Sequence replacements in a minibinder for a GatB/YqeY domain protein

The target is a GatB/YqeY domain-containing protein from an Armatimonadota bacterium.

Target sequence: MSIYSQIQADMVAALKARDSERRAALSFLFSELKAVAVEKGDRTDLPDTDATSVLQKQKKSLDETLKSAEDGNREDLATKTRYEIALIGEYLPQAPSEQEVDAVVRAVIADMNATSMRDMGKVMAEVSHRLAGVDKSVLSGVVKKLLA

Starting binder sequence: MRRRRRRRRSEEEEERELLRRALLAVFAEISQRIFDRLAEAGAPNADEIMQKIIDRMIEFAERAV

Predicted starting complex, target first:
Amino acid sequence: MSIYSQIQADMVAALKARDSERRAALSFLFSELKAVAVEKGDRTDLPDTDATSVLQKQKKSLDETLKSAEDGNREDLATKTRYEIALIGEYLPQAPSEQEVDAVVRAVIADMNATSMRDMGKVMAEVSHRLAGVDKSVLSGVVKKLLA
Amino acid sequence: MRRRRRRRRSEEEEERELLRRALLAVFAEISQRIFDRLAEAGAPNADEIMQKIIDRMIEFAERAV
């Protein structure tokens, strides 16, 4: 089942459960997917690669909104934004948690007996291979922290 | 007659999003009423009916803005 179809089904499930907060958030998220689906000429579905791209873009926008809300002490907005970010995460391919990334990097460092930034290139090559779905800037930050 | 100031692009996008959210809120209330009637009637395909109705309502809200 595609991400697009799963969100459709989940909107109906939220309706049946009378979960108005979840239904409202899903409806808005689905409207963003629908806009792209219509643009691509298939009103009834969207390939997972396109859906993932929409969700990631929306999550990035919400991350920025959350930082702004926290910096401005707008707690009502921050709470709503955190809910929406978590909701998007239910539909994205599962990325390793920060703790999981940390554990893999530590294991690679130990396996290679890496001791300094001199080993950065070797460590990055192996870590990137094991964690292919994680942004290289995130990986490099963790590696630098652990080799320091 | 005075000319209206041209709005910035981000302001226009924010207004469209606000309108879309308002339409979706109304459509959610209508959807709940429709589902309640279908459930009372024992409609065996209520889930499929609601999926189609909600899909069309959301498409309308997206395109109306």
């Amino acid at each position: 089942m595609s991400i697009y179809s799963q969100i459709q089904a989940d909107m109906v499930a939220a309706l049946k459960a009378r979960d108005s907060e979840r239904r409202a958030a899903l409806s808005f998220l689905f409207s963003e997917l629908k806009a792209v689906a219509v643009e691509k000429g298939d009103r009834t579905d969207l390939p997972d690669t396109d859906a993932t791209s929409v969700l990631q873009k929306q999550k990035k926008s919400l991350d920025e909104t959350l930082k702004s809300a926290e910096d401005g002490n707008r707690e009502d907005l921050a709470t709503k934004t955190r809910y929406e970010i978590a909701l998007i995460g239910e539909y994205l391919p599962q990325a390793p948690s920060e703790q999981e990334v940390d554990a893999v990097v530590r294991a690679v460092i130990a396996d290679m007996n890496a001791t300094s930034m001199r080993d950065m290139g070797k460590v990055m090559a192996e870590v990137s291979h094991r964690l292919a779905g994680v942004d290289k800037s995130v990986l490099s930050g963790v590696v630098k922290k652990l080799l320091a | 007659m005075r000319r209206r100031r041209r709005r910035r692009r981000s302001e226009e996008e924010e207004e469209r999003e606000l309108l879309r959210r308002a339409l979706l809120a109304v459509f959610a209330e209508i959807s709940q009423r429709i589902f309640d009637r279908l459930a009372e009637a024992g409609a065996p395909n209520a889930d499929e009916i609601m999926q189609k109705i909600i899909d069309r309502m959301i498409e309308f809200a997206e395109r109306a803005v």

Every structure and outcome here comes from computational prediction, and none has been measured.

Problem: What is the expected effect of S31W and F35S, both in the starting binder's first helix?

Solution: Binding is likely greatly impaired, so the starting sequence remains the working design. Binder Phe35 had rested against target Leu15 and Lys16, while binder Ser31 only grazed Leu15. The mutant cannot be placed reliably on the target. Losing the ring or crowding a tryptophan beside it could each be responsible.

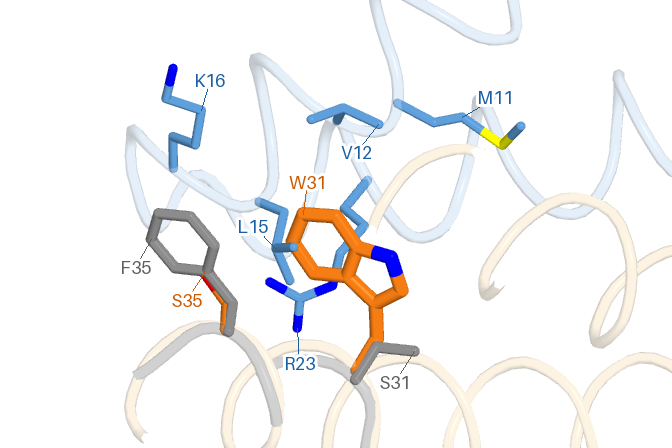
S31W and F35S are overlaid on the earlier pose near target Leu15 and Lys16, with old side chains gray, new ones orange and target residues blue. Each close-up shows one of several predicted models, with close polar atoms joined by dashes; the description keeps to bonds found in a majority of the models.

Problem: Keep, cut or indifferent on D47V with E59D?

Solution: Cut; predicted binding worsens. In the binder's second helix, Val47 still touches target Val12 and Lys16 but cannot form aspartate's salt bridge to the lysine. Binder Asp59 keeps the bridge to target Arg43 while losing the one to Lys34 and the packing on Val38. Glutamate's extra carbon may be needed to reach both charges.

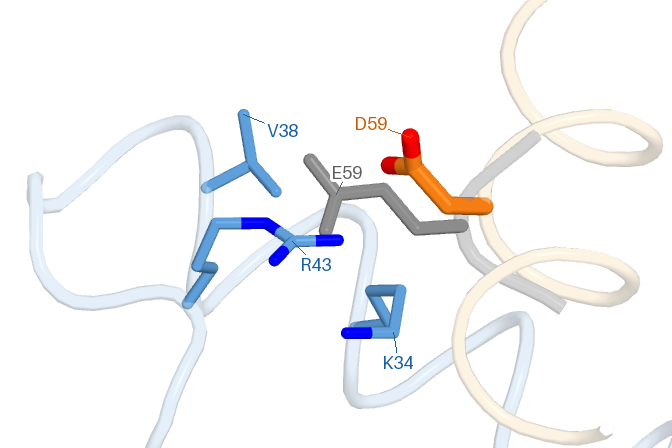
E59D is shown with target Lys34, Val38 and Arg43.

Problem: How do E17I, R21V and Q32H look for binding?

Solution: Poor; modelled binding deteriorates. On the binder's first helix, Ile17 and Val21 still meet target Phe28, but Arg21's salt bridge to target Glu84 is gone. Binder His32 hydrogen bonds to target Arg18 and the Leu15 backbone, where glutamine had bonded to Arg23. Binder Phe35 and Met50 also lose contact with Leu15, so the new bonds may not cover the losses.

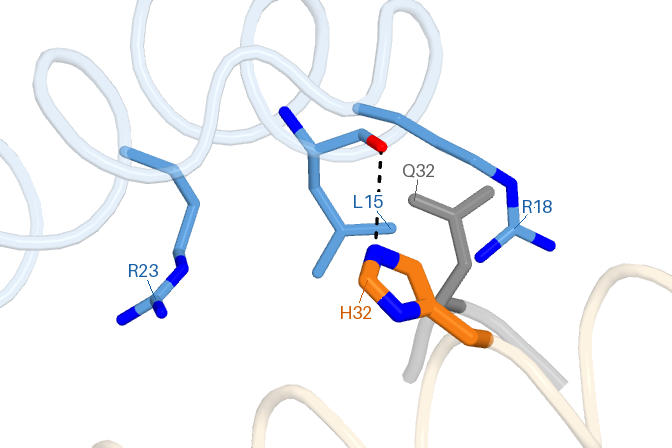
Q32H is shown with target Leu15, Arg18 and Arg23.

Problem: Does predicted binding get better or worse with I54V, R56M and E59D?

Solution: Worse, most likely. Binder Val54 retains isoleucine's contact with target Met11, and position 56 goes from skimming target Arg43 to making no lasting contact. Binder Asp59 again gives up the bridge to target Lys34 and the packing on Val38. That repetition makes the shorter acid a suspect, though it is never tested alone.

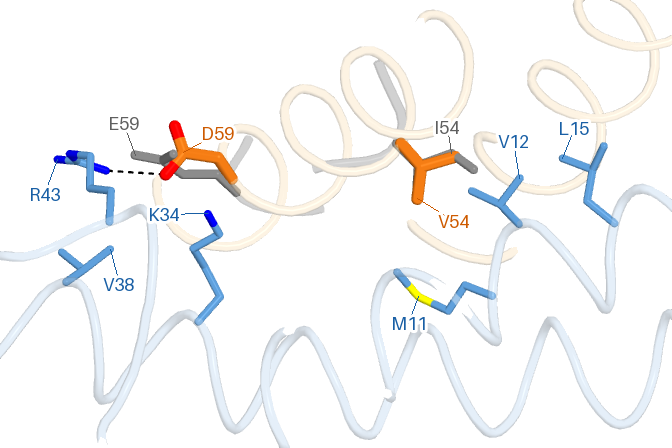
I54V and E59D are shown with target Met11, Lys34, Val38 and Arg43.

Problem: Do D47Y and E59F reduce the binder's modelled hold on the target?

Solution: Yes, the predicted hold is reduced. Binder Tyr47 lies against target Ala9 and Val12 and hydrogen bonds to the Ala9 backbone, but leaves Lys16. Binder Phe59 touches only target Val38, abandoning Lys34 and Arg43. The rings appear to be a poor exchange for acids facing these positive charges.

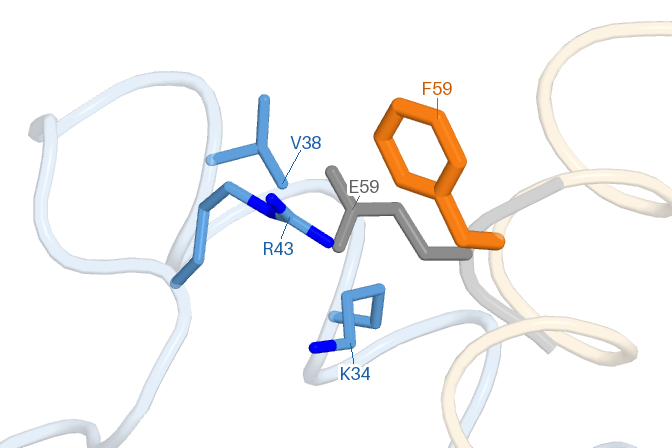
E59F is shown with target Lys34, Val38 and Arg43.

Problem: What is the expected outcome of Q32E relative to the working design?

Solution: Binding is likely impaired. An acid near target Arg18 and Arg23 sounds attractive, yet binder Glu32 forms no salt bridge with either. It still packs against target Leu15 and Arg18 but loses the hydrogen bond to Arg23, and binder Phe35 and Met50 slip off Leu15. This lone replacement suggests that the site suits a neutral amide, which can both donate and accept hydrogen bonds.

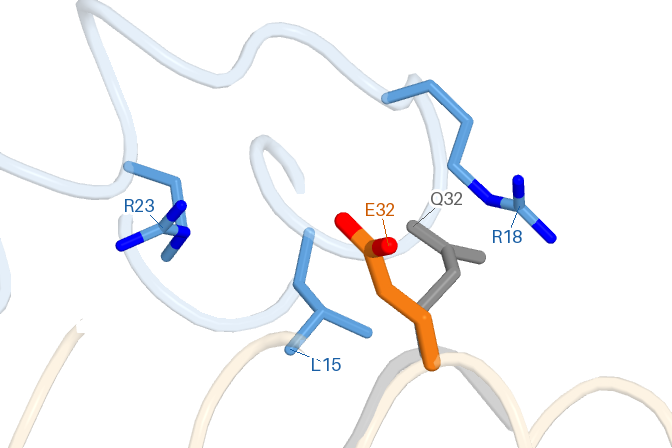
Q32E is shown with target Leu15, Arg18 and Arg23.

Problem: What is the call on R21L, M50I and E59Y?

Solution: Indifferent; predicted binding is about flat, and the working design stays. The binder adopts a different pose, in which its Leu21 only brushes target Val12, and its Ile50 and Tyr59 make no sustained contact. The old contacts of these positions, including those with target Phe28, Leu15 and Lys34, are gone. The tie therefore says little about what the original pose tolerates.

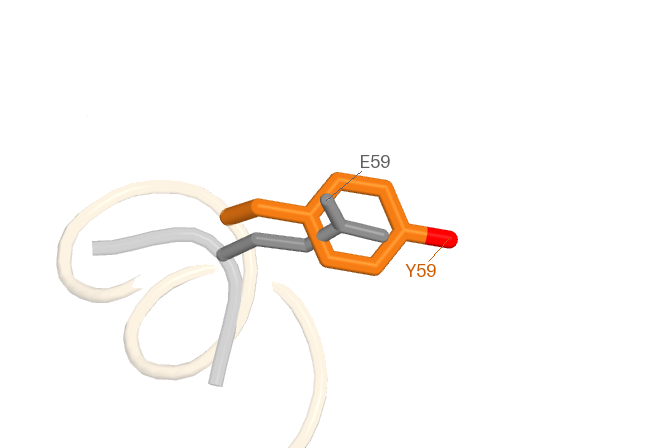
E59Y is shown with the old binder overlaid on the new pose, with no target residue near enough to draw.

Problem: How does the mutant with R8G, A28M and F35Y look?

Solution: Promising: predicted binding improves, and this becomes the working design. Binder position 8 lies in a loop and has no stable target contact before or after. Binder Met28 keeps alanine's contact with target Arg23 and extends to Ser27, plausibly filling spare room. Binder Tyr35 stays on target Lys16 but leaves Leu15, which binder Ser31 and Ile54 now touch. Binder Glu29 also gains a salt bridge to target Arg23. No single replacement can be given the credit.

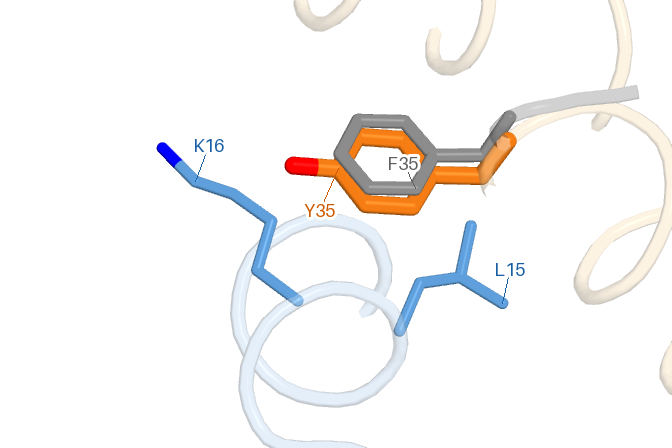
F35Y is shown with target Leu15 and Lys16.

Problem: Is binding predicted to get better or worse with I54M?

Solution: Better, most likely, and Met54 joins the working design. In the binder's second helix, isoleucine had contacted target Met11 and Leu15, whereas methionine contacts only Met11. Binder Ser31 also eases off target Leu15, and binder Glu59 off target Val38. The contacts do not explain the gain, although a flexible, unbranched side chain might settle more easily into this hydrophobic patch.

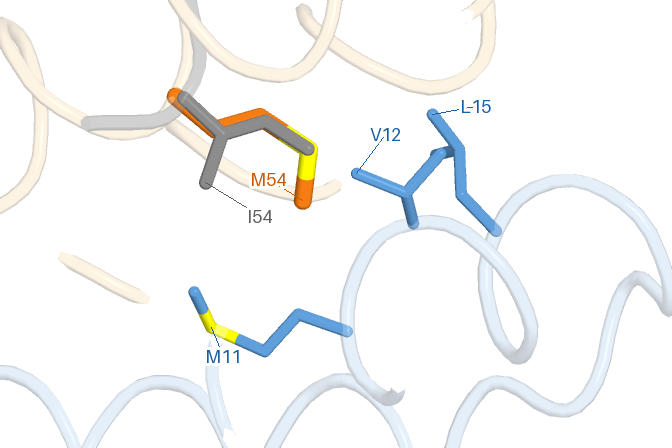
I54M is shown with target Met11, Val12 and Leu15.

Problem: Do R21L, D55N and I58L weaken the predicted hold?

Solution: Yes, the modelled hold is greatly reduced. Binder Leu21 stays on target Phe28 but cannot bridge to Glu84. Binder Asn55 still hydrogen bonds to target Gln8, while its salt bridge to Lys34 becomes a hydrogen bond. Binder Leu58 retains target Met11 and Phe30 but loses Ser27 and Ser31. Lost charge pairing and an altered fit may both contribute.

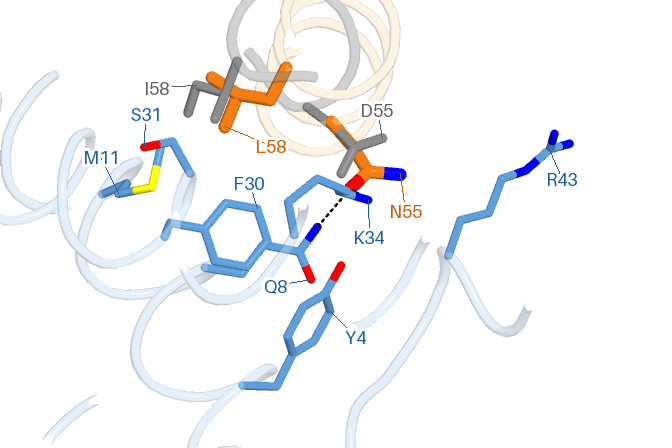
D55N and I58L are shown with target Gln8, Met11, Phe30, Ser31 and Lys34.

Problem: What is the expected effect of E17R, Q32N and E59R?

Solution: Binding is likely far weaker than in the working design. Binder Arg17 swaps contact with target Phe28 for a salt bridge to target Glu32. Binder Asn32 keeps the hydrogen bond to target Arg23 but, being shorter than glutamine, no longer reaches Leu15 or Arg18. Binder Arg59 loses the bridges to target Lys34 and Arg43 and puts a positive charge against Lys34, which is probably unfavorable.

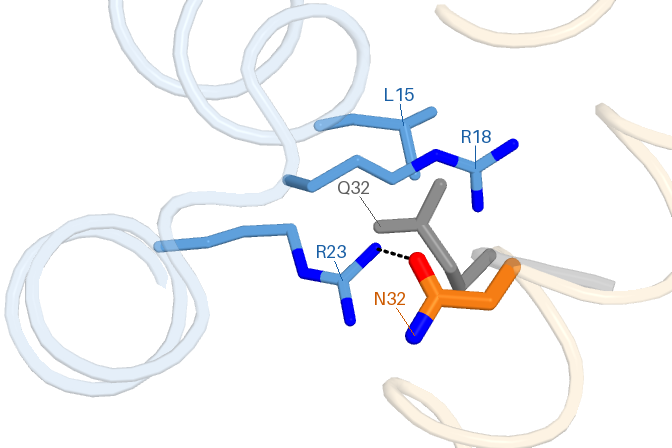
Q32N is shown with target Leu15, Arg18 and Arg23.

Problem: Should R21D, S31N and D47W be kept or cut?

Solution: Cut; predicted binding worsens sharply. No trustworthy pose emerges, so only the old contacts can guide us. Binder Arg21 had paired with target Glu84, which an aspartate would be expected to repel. Binder Asp47 had paired with target Lys16, a role tryptophan cannot fill. The effect of enlarging binder Ser31, at the edge of target Leu15, cannot be separated from these.

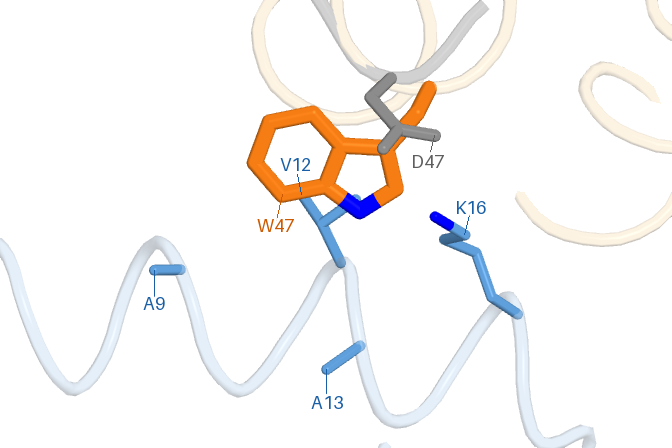
D47W is overlaid on the earlier pose with target Ala9, Val12, Ala13 and Lys16.

Problem: How do L24S, Q51L and E59Q look?

Solution: Very poor; modelled binding falls steeply. Binder Leu24 had covered target Phe28, while the small, polar serine merely grazes Ser27. Binder Leu51 keeps target Gln8 but loses Val12. Binder Gln59 has glutamate's length without its charge and makes no lasting contact, suggesting that charge is what draws this position to target Lys34 and Arg43.

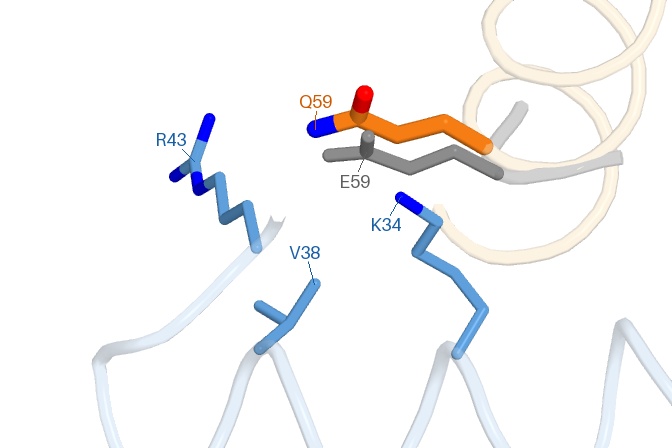
E59Q is shown with target Lys34, Val38 and Arg43.

Problem: Do E17F, D55Q and E62D make predicted binding better or worse?

Solution: Worse, most likely. Binder Phe17 contacts target Phe28, as glutamate already did. Binder Gln55 loses the hydrogen bond to target Gln8 and trades the Lys34 salt bridge for a hydrogen bond. Shortening binder Glu62 pulls it off target Ser31 and leaves it hardly reaching Ala35, so the second helix seems less well seated.

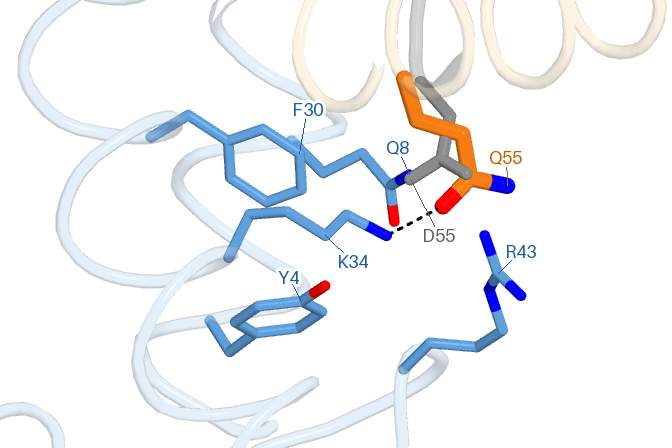
D55Q is shown with target Gln8, Phe30 and Lys34.

Problem: Is the modelled hold reduced by E29L, D55E and I58S?

Solution: Yes, it is predicted to loosen. Binder position 29 only skims target Arg23 with either side chain. Binder Glu55 preserves the links to target Gln8 and Lys34 and adds contact with Phe30. Binder Ser58 keeps only Phe30, losing target Met11, Ser27 and Ser31. That lost hydrophobic packing is the likeliest cost.

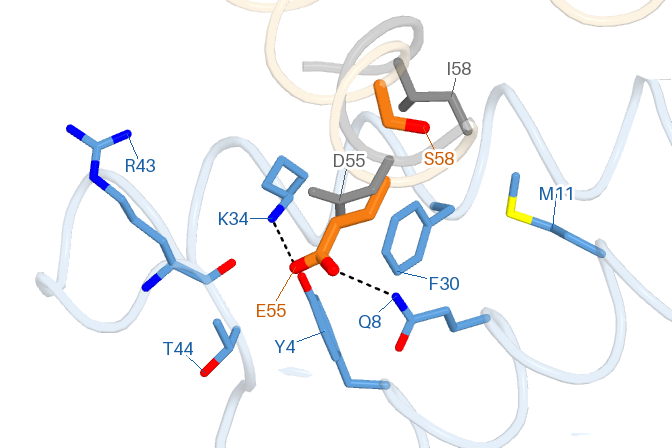
D55E and I58S are shown with target Gln8, Met11, Phe30 and Lys34.

Problem: What is the expected outcome of I58V with E62V?

Solution: Binding is likely improved, and both replacements enter the working design. Binder Val58 keeps target Met11, Phe30 and Ser31, exchanging Ser27 for Lys34. Binder Val62 keeps target Ser31 and Ala35 and also packs on Lys34. Binder Met54 now spreads across target Met11, Val12 and Leu15, and binder Glu59 regains target Val38. The compact valines may let the helix sit more snugly, though their contributions are not separated.

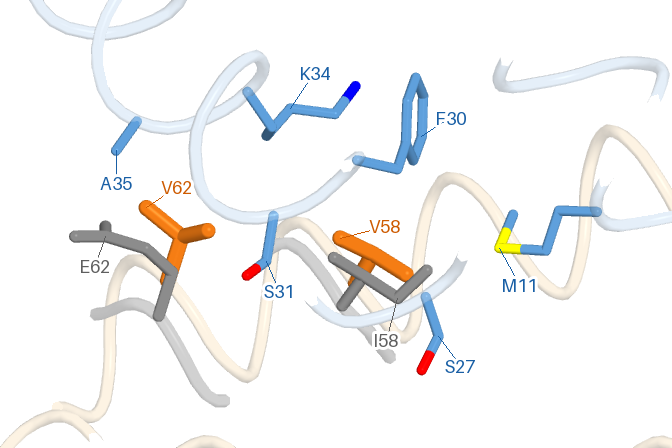
I58V and E62V are shown with target Met11, Ser27, Phe30, Ser31, Lys34 and Ala35.

The best design overall carries R8G, A28M, F35Y, I54M, I58V and E62V. It is predicted to bind far better than the starting binder, and its interface is modelled with confidence.

Final binder sequence: MRRRRRRGRSEEEEERELLRRALLAVFMEISQRIYDRLAEAGAPNADEIMQKIMDRMVEFAVRAV

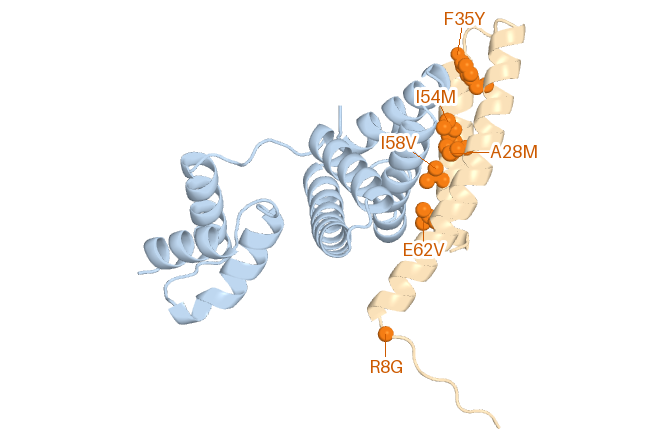
The final complex shows the target in pale blue and the binder in pale orange, with side chains that differ from the start as orange spheres.

The predictions favor a hydrophobic face on the binder's second helix, with Met50 and Met54 over the target patch of Met11, Val12 and Leu15, and small branched side chains at 58 and 62 along target Phe30 to Ala35. Beside these, they favor binder acids facing target bases: Asp47 at Lys16, Asp55 at Lys34 and Glu59 at Arg43.

On the binder's first helix, they favor Leu24 on target Phe28, Arg21 paired with target Glu84, Met28 by target Arg23 and Ser27, Gln32 between target Leu15, Arg18 and Arg23, and an aromatic ring at 35. Binder Arg20 and Asp36 also bridge to target Glu32 and Arg18, respectively, but are untested.

The predictions argue against removing those charge pairs, shortening binder Glu59, replacing Gln32, enlarging Ser31 or putting serine at 24, 35 or 58. Only the preferences for Gln32 over glutamate and Met54 over isoleucine rest on single replacements; the others are inferred from combined ones.